Designing a minibinder against a DUF2017 family protein from Leucobacter

A lone tryptophan, the only one in the target sequence, sits on a helix at the site this minibinder covers, with leucine, phenylalanine and several charged residues nearby. The target is a DUF2017 family protein from Leucobacter, possibly just one domain of it. Every structure and outcome here is a computed prediction, and none comes from an assay.

Target sequence: MTTERLQRLRSEARLERDTILEHRMRDGEDPAVAVAEVPDVDELVVLALRDEMLEDRGRLAEFGLARLAARSGGPDAREHRRNADRVEFELLREIAAGVPELTLAVWRVSHDLDVD

Starting binder, 93 residues: SPPERFEKVIREAEAAARRFADDEEARKKLEKVIAQGKKDLAELKGLLDDAGDDSELRREVEAEIIRVQRSFDRQWVTIGLDASGRRMDAADQ

Computed backbone of the complex, before any changes:
């Protein structure tokens, strides 16, 4: 990962974050709550890299369907969740290993995978 | 400020130690890294106090706080991710 590429990803994530915050504030949310709930810029970069890696491997749609199946409450929901969480965790570890600047952001994104 | 940011991530590392309290390897390693981080930050805050109004020296100390925090974050996050991996592996048995 080059410094220039990381800067571009951060710039794109900042625009995305600003758009999300603008929509939430237009909907009447407390700015302090919106800022606390919307992912930080580097967390959005981590999520974008995860999706890019999935797309490069031809697995983005499969991952999305597994995430929806995990939420459905059907008989295989737990297995779908376990499989999706494993795939995401391994990608997050790859990101932290390859882009040290994103170490803390990876941790913050990954904490949802560990929470009961 | 750099000392306040370091204090915040120390609290995050402490939360990770509580999350993995039942993983002896992770808990012991996290406690050790956290203790060292607290010691390092206390020493650096002392140097910041000693610098007083010397703005050049203060900038140098703050840069060192940032470097030490970066190393601290790599250490505790690596331990936490390893512990997360073990937890996932155990769930698969």
């Amino acid at each position: 990962m080059t410094t220039e590429r990381l800067q571009r990803l951060r710039s794109e994530a900042r625009l995305e974050r600003d758009t999300i915050l603008e929509h939430r504030m237009r909907d009447g949310e407390d700015p302090a709550v919106a800022v606390a709930e919307v992912p930080d810029v580097d967390e959005l970069v981590v999520l974008a890299l995860r999706d890019e890696m999935l797309e490069d491997r031809g697995r983005l749609a499969e991952f999305g369907l597994a995430r929806l199946a995990a939420r459905s409450g059907g008989p295989d929901a737990r297995e779908h969740r376990r499989n999706a969480d494993r795939v995401e965790f391994e990608l997050l570890r790859e990101i932290a290993a390859g882009v040290p600047e994103l170490t803390l952001a990876v941790w913050r994104v990954s904490h949802d995978l560990d929470v009961d | 400020s750099p000392p306040e940011r370091f204090e915040k991530v120390i609290r995050e590392a402490e939360a990770a130690a509580r999350r993995f309290a039942d993983d002896e390897e992770a808990r012991k390693k996290l406690e050790k890294v956290i203790a060292q981080g607290k010691k390092d930050l206390a020493e650096l805050k002392g140097l910041l106090d000693d610098a007083g109004d010397d703005s050049e020296l203060r900038r140098e100390v703050e840069a060192e706080i940032i470097r030490v925090q970066r190393s601290f974050d790599r250490q505790w996050v690596t331990i936490g991710l390893d512990a997360s991996g073990r937890r996932m592996d155990a769930a698969d048995q």

The tryptophan is W107. In the starting model, binder A16 on helix 1 and W76, V77 and L81 on helix 3 lie against it. Further along, binder S84 and M88 meet target F89. Salt bridges join binder E12 to target R108, binder R19 to target D114, binder D82 to target R93, and binder D89 and D92 to target R86. Replacements are always in the binder, and each mutant is built on the running best and compared with it.

1. What does E12L/R19K/L81Y do to the starting design? It brings a large predicted loss. No reliable complex emerges, so only the old contacts are known: the salt bridges from E12 and R19, and L81 against target W107. Leucine cannot pair with target R108, lysine keeps the charge with a shorter reach, and tyrosine adds a bulky polar ring. Any of these could contribute.

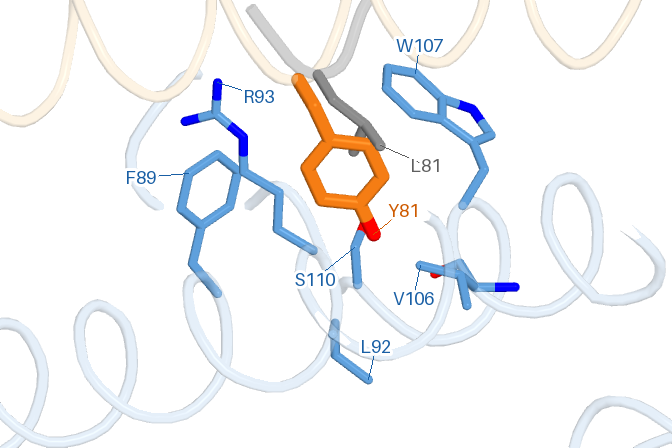
L81Y near target F89, V106 and W107, with the old side chain gray, the new one orange and target residues blue. In every panel, a dashed line is a polar contact in that particular model; the text goes by what most predictions agree on, which may be fewer bonds.

2. How does L81F fare alone? It is predicted to be strongly deleterious, and the binder's placement is again uncertain. Phenylalanine is hydrophobic like the leucine that rests on target W107, but larger and more rigid. That suggests shape matters here as well as hydrophobicity.

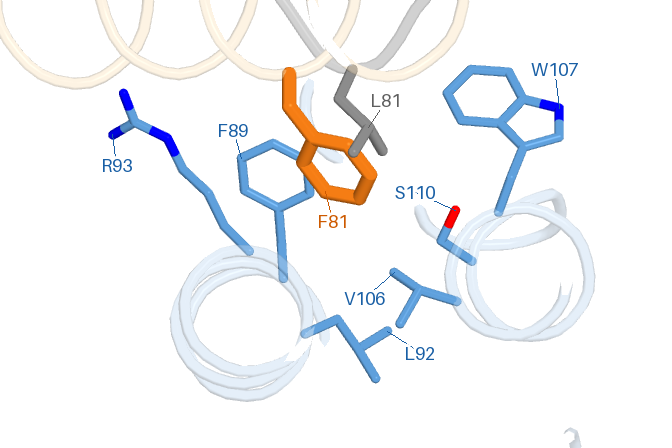
L81F with target F89, R93, V106 and W107.

3. What happens with R19I, on helix 1? Computed binding goes up, and this mutant becomes the running best. The arginine formed a salt bridge with target D114, whereas the isoleucine has no lasting contact with the target. The contacts do not explain the gain, though they show that the model can do without that bridge.

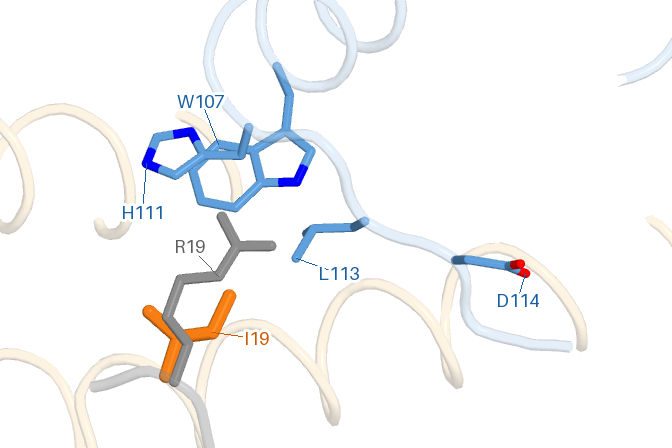
R19I beside target W107, H111 and D114.

4. What comes of D73E/G80L/L81F, all on helix 3? The mutant ranks worse. Binder E73 reaches target L104, which the shorter aspartate only grazed, and L80 lies against target W107, which glycine hardly met. F81 leaves that tryptophan for target F89 and V106, and binder D92 gains a salt bridge to target R82. Added contacts evidently need not make a better fit.

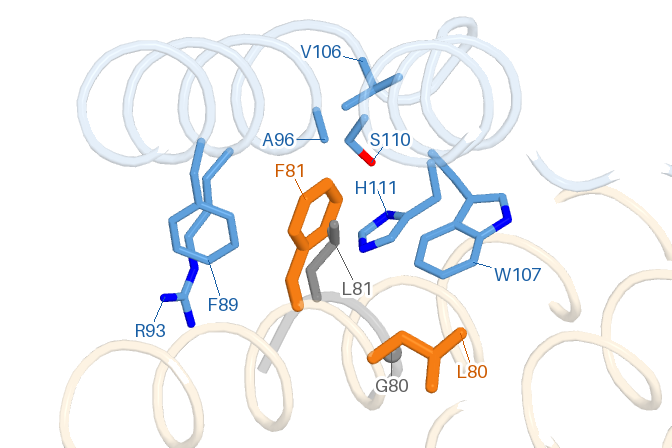
L81F and G80L among target F89, V106, W107 and S110.

5. What is the effect of I19R/D50E? It is a predicted loss. The restored arginine bridges to target D114 again, and both touches and hydrogen-bonds to target H111. Position 50, on helix 2, stays clear of the target with either acid. The result agrees with mutant 3 in favoring isoleucine in this background, although D50E may play a part.

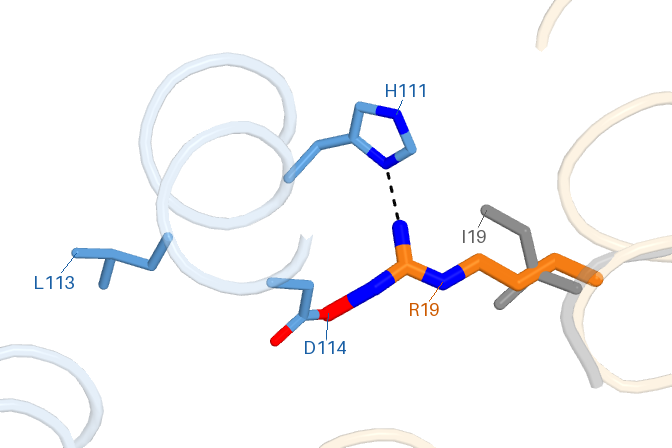
I19R with target H111, L113 and D114.

6. Does S84I change the picture? It is predicted to be neutral, and the running best stays. Serine touched target F89 and hydrogen-bonded to target H111. Isoleucine gives up that bond but spreads across target F89, W107 and S110, while binder L81 loses its contact with W107. The new packing may simply offset what is lost.

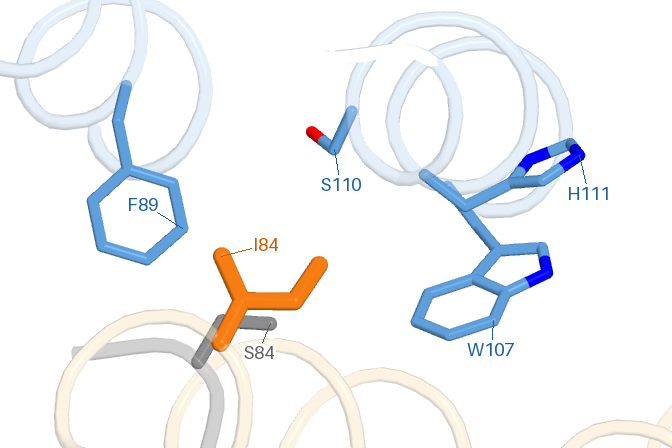
S84I with target F89, W107, S110 and H111.

7. Where does I19R/E64L lead? Computed binding drops sharply, and the model cannot settle on a complex. Neither I19 nor E64, on helix 3, had a stable hold on the target, so no lost contact accounts for this. Swapping a charge for leucine might disturb the binder itself, but E64L is not tested alone.

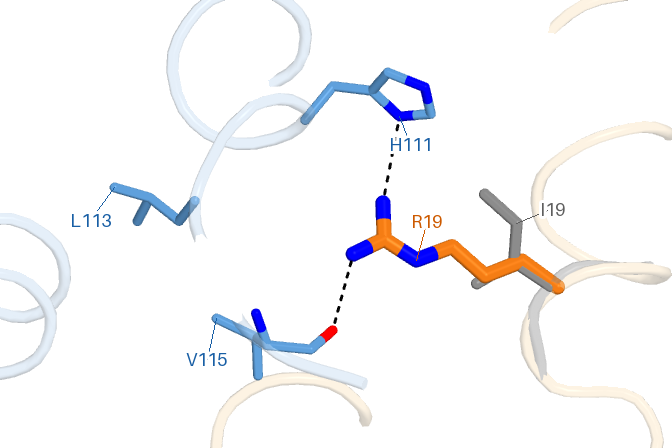
I19R near target H111, L113 and V115.

8. What about the neighboring pair I19F/F20M? This mutant ranks worse. Binder F19 finds target L113, a contact the isoleucine lacked. The old F20 brushed target W107 and H111, and the flexible methionine brushes only W107. The new hydrophobic contact does not yield a net gain, and the two effects cannot be separated.

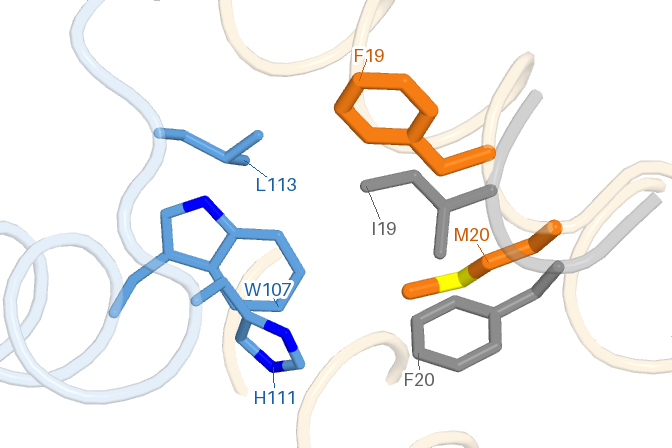
I19F and F20M beside target W107, H111 and L113.

9. How does I19R/D73E/L81F compare? It ranks far worse, with no dependable binding arrangement. Beforehand, I19 made no regular contact, D73 skimmed target T103 and L104, and L81 lay on target W107. L81F is the likeliest cause, since it gives a large predicted loss by itself in mutant 2.

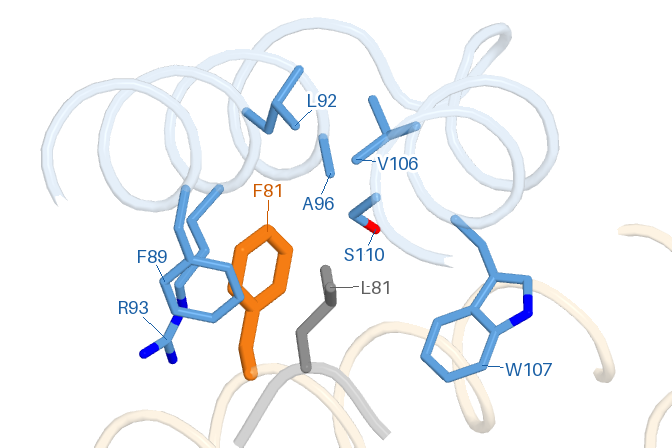
L81F laid onto the earlier design's pose, with target F89, V106 and W107.

10. What follows from I19A/L81I/D89H? A large predicted loss follows, and the complex is too uncertain to read. Alanine trims a side chain that was not engaging the target. Isoleucine moves the branch of L81 closer to the backbone, which may fit less well against target W107. Histidine removes the negative charge that paired binder D89 with target R86.

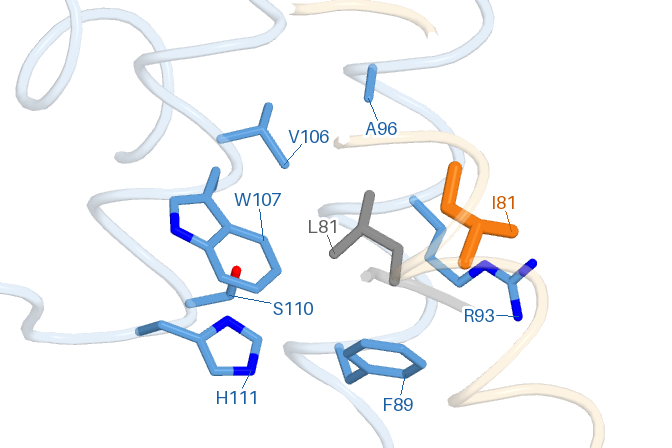
L81I laid onto the earlier design's pose, with target F89, V106 and W107.

11. What does K8I/F20Y do on helix 1? It is predicted to be strongly deleterious and yields no trustworthy pose. Binder K8 sat near the like charge of target R108, so removing it might have been expected to help. Tyrosine adds a hydroxyl to a ring that just reached target W107 and H111. These old contacts do not explain so large a change.

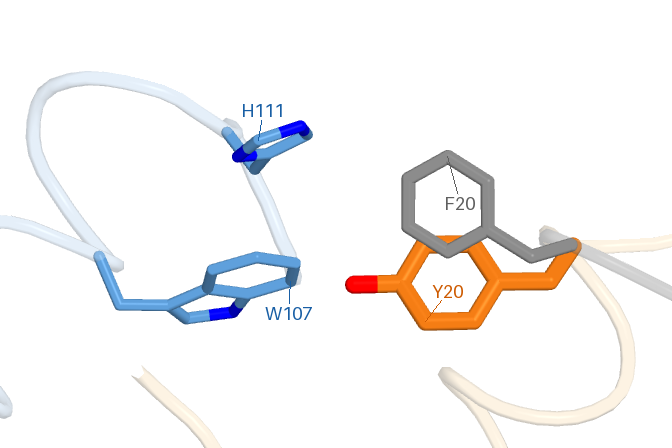
F20Y laid onto the earlier design's pose, with target W107 and H111.

12. And I19V/D73Q? Computed binding goes down. Valine, like isoleucine, stays off the target, and glutamine skims target T103 and L104 much as aspartate did. Elsewhere, binder V9 loses its packing against target L104. That loss or the removal of the negative charge could matter, but neither is isolated.

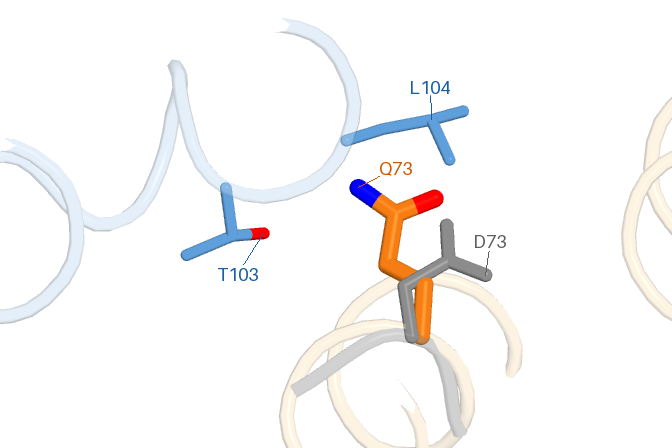
D73Q next to target T103 and L104.

13. How does L81F behave by itself on the running best, which carries I19? The predicted loss is large. This time the model shows where the ring goes: it leaves target W107, the leucine's partner, and lies against target F89, V106 and S110. The ring can be accommodated, but apparently in a less favorable arrangement.

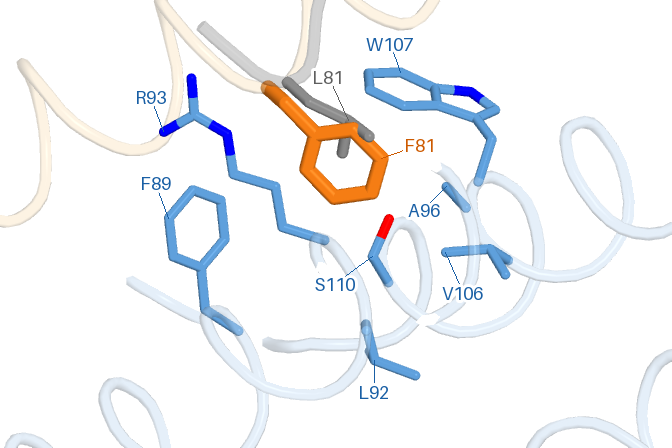
L81F among target F89, V106, W107 and S110.

14. What is the outcome of R11I/E12Q/R74W? The mutant ranks far worse and has no well-defined place on the target. Binder R11 had no regular partner, E12 paired with target R108, and R74 rested on target P100. Glutamine keeps the size of E12 but loses its charge, a plausible cost, though the bulky tryptophan or R11I could also be responsible.

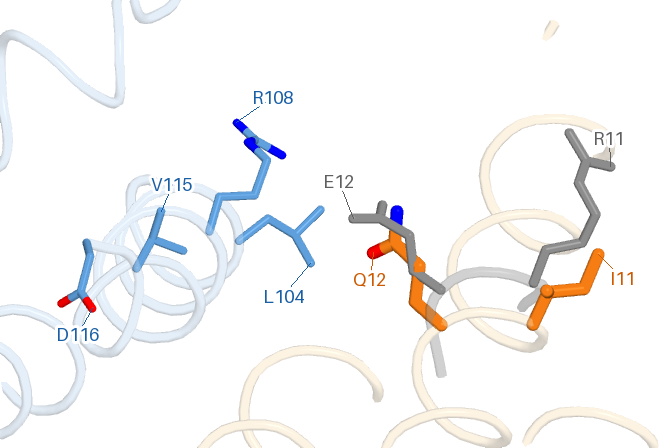
E12Q and R11I with target L104 and R108.

15. What does R70E/S84I bring to helix 3? It brings a large predicted gain and becomes the running best. I84 again trades the serine's hydrogen bond to target H111 for packing on target F89, W107 and S110, now reaching D114 too. Binder R87 gains a salt bridge to target D114. Position 70 holds no steady contact before or after. Since S84I alone is predicted to be neutral, R70E seems to matter, alone or in combination, perhaps because a more negative binder suits an arginine-rich site.

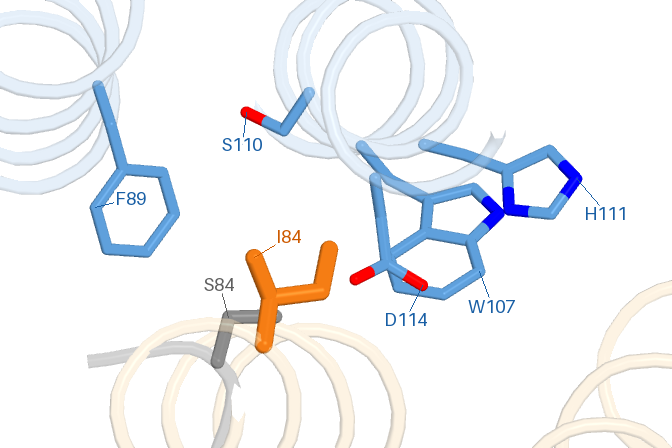
S84I with target F89, W107, S110 and D114.

16. How does A16F/M88D/D92E turn out? Computed binding falls steeply, with no credible complex to inspect. Phenylalanine may crowd the spot where the small A16 met target W107. Aspartate puts a short, charged side chain where M88 lay along target D85, R86 and F89. Glutamate lengthens D92, which bridged target R82 and R86. Their separate costs are unknown.

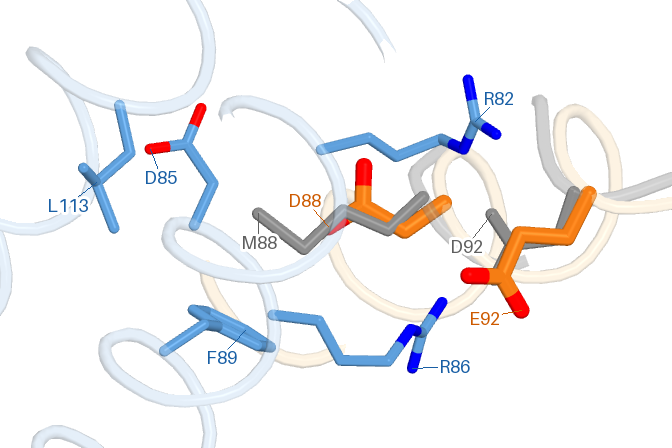
M88D and D92E laid onto the earlier design's pose, with target R82, D85, R86 and F89.

17. What results from V33A/W76F/D89E? The combination is predicted to be strongly deleterious. Binder F76 still meets target L104 and W107, though with a smaller ring than tryptophan. E89 loses the salt bridge that aspartate made with target R86, so keeping the charge does not guarantee keeping the pairing. Position 33, on helix 2, remains away from the target, but alanine might loosen the binder's own packing.

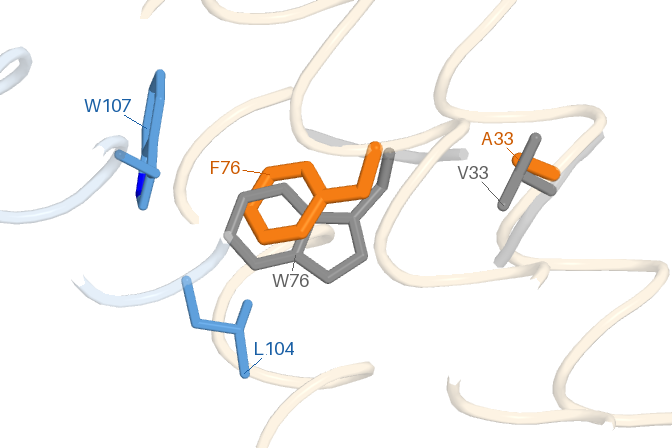
W76F and V33A, with target L104 and W107.

18. What does I19R/F20N/D73E do? It is predicted to be beneficial and becomes the running best. I19 had come to rest on target H111; arginine keeps that contact, adds target W107 and bridges to D114. N20 only grazes W107, where F20 had packed. E73 extends to target L104, and binder A91 gains contact with target V115. Earlier mutants with I19R or D73E ranked worse, so context seems important. Perhaps the smaller asparagine makes room for the arginine, but no mutant tests this alone.

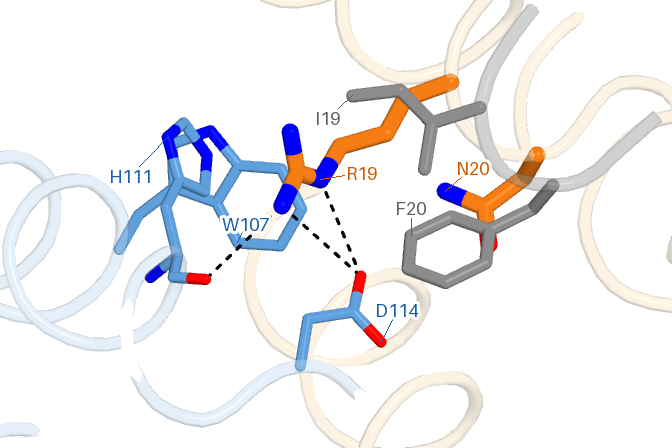
I19R and F20N with target W107, H111 and D114.

19. What happens with K8A/L81F? There is a large predicted loss. Position 8 is now clear of the target with either side chain. L81 lay on target F89, and phenylalanine extends this to target L92, V106, W107 and S110. Binder R19 gains a hydrogen bond to target H111 and binder M88 reaches target L113, but I84 loses target D114 and A91 loses target V115. The ring may be shifting helix 3, in keeping with the other predicted losses for L81F.

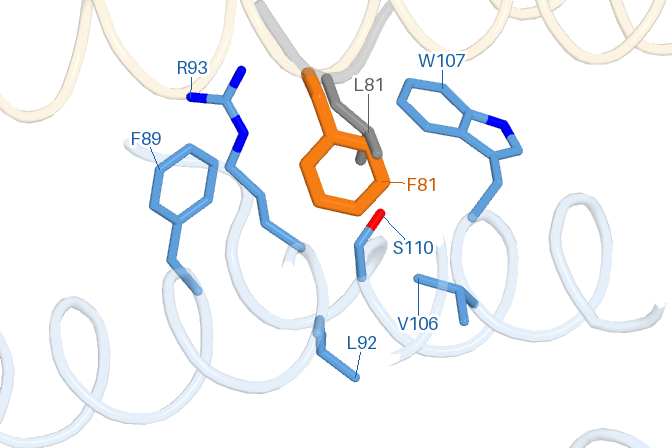
L81F among target F89, L92, V106, W107 and S110.

The best design overall is mutant 18, which ranks far better than the start and has a confidently predicted interface. It carries F20N/R70E/D73E/S84I, with position 19 back at its original arginine.

Final binder: SPPERFEKVIREAEAAARRNADDEEARKKLEKVIAQGKKDLAELKGLLDDAGDDSELRREVEAEIIRVQESFERQWVTIGLDAIGRRMDAADQ

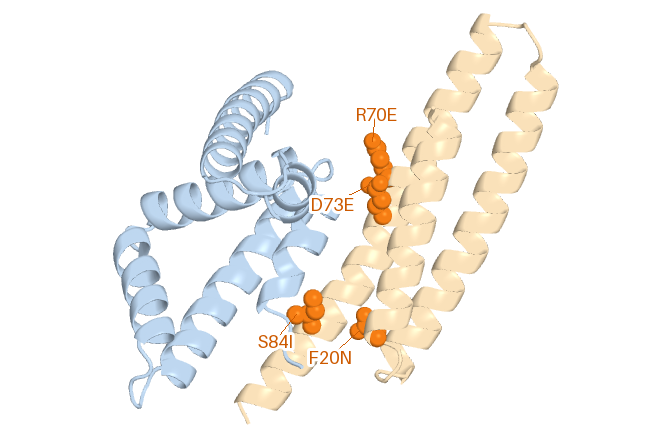
The whole final complex, with the target pale blue, the binder pale orange and side chains that differ from the start as orange spheres.

What does this target want from a binder? The predictions favor a close hydrophobic fit around target W107, F89 and L104. In the best design, a small A16, a large aromatic W76, an aliphatic V77 and the long arm of R19 surround W107. Binder L81, I84 and M88 cover target F89, with I84 also reaching W107, while binder V9, E73 and W76 meet target L104. Many of these are supported by their modelled contacts more than by isolated replacements.

Around this patch, the predictions favor complementary charges: binder E12 for target R108, binder D82 for target R93, binder D89 and D92 for target R86 and R82, and binder R19 and R87 for target D114. They favor R70E with S84I, and R19 with N20 and E73, as combinations; in an earlier background, isoleucine ranks better at 19.

The clearest thing to avoid is an aromatic ring at binder position 81, where every mutant carrying one ranks worse even when it adds contacts. Mutants that remove the charge of E12, alter D89, shrink W76, or enlarge A16 and charge M88 also bring large predicted losses, though always alongside other replacements.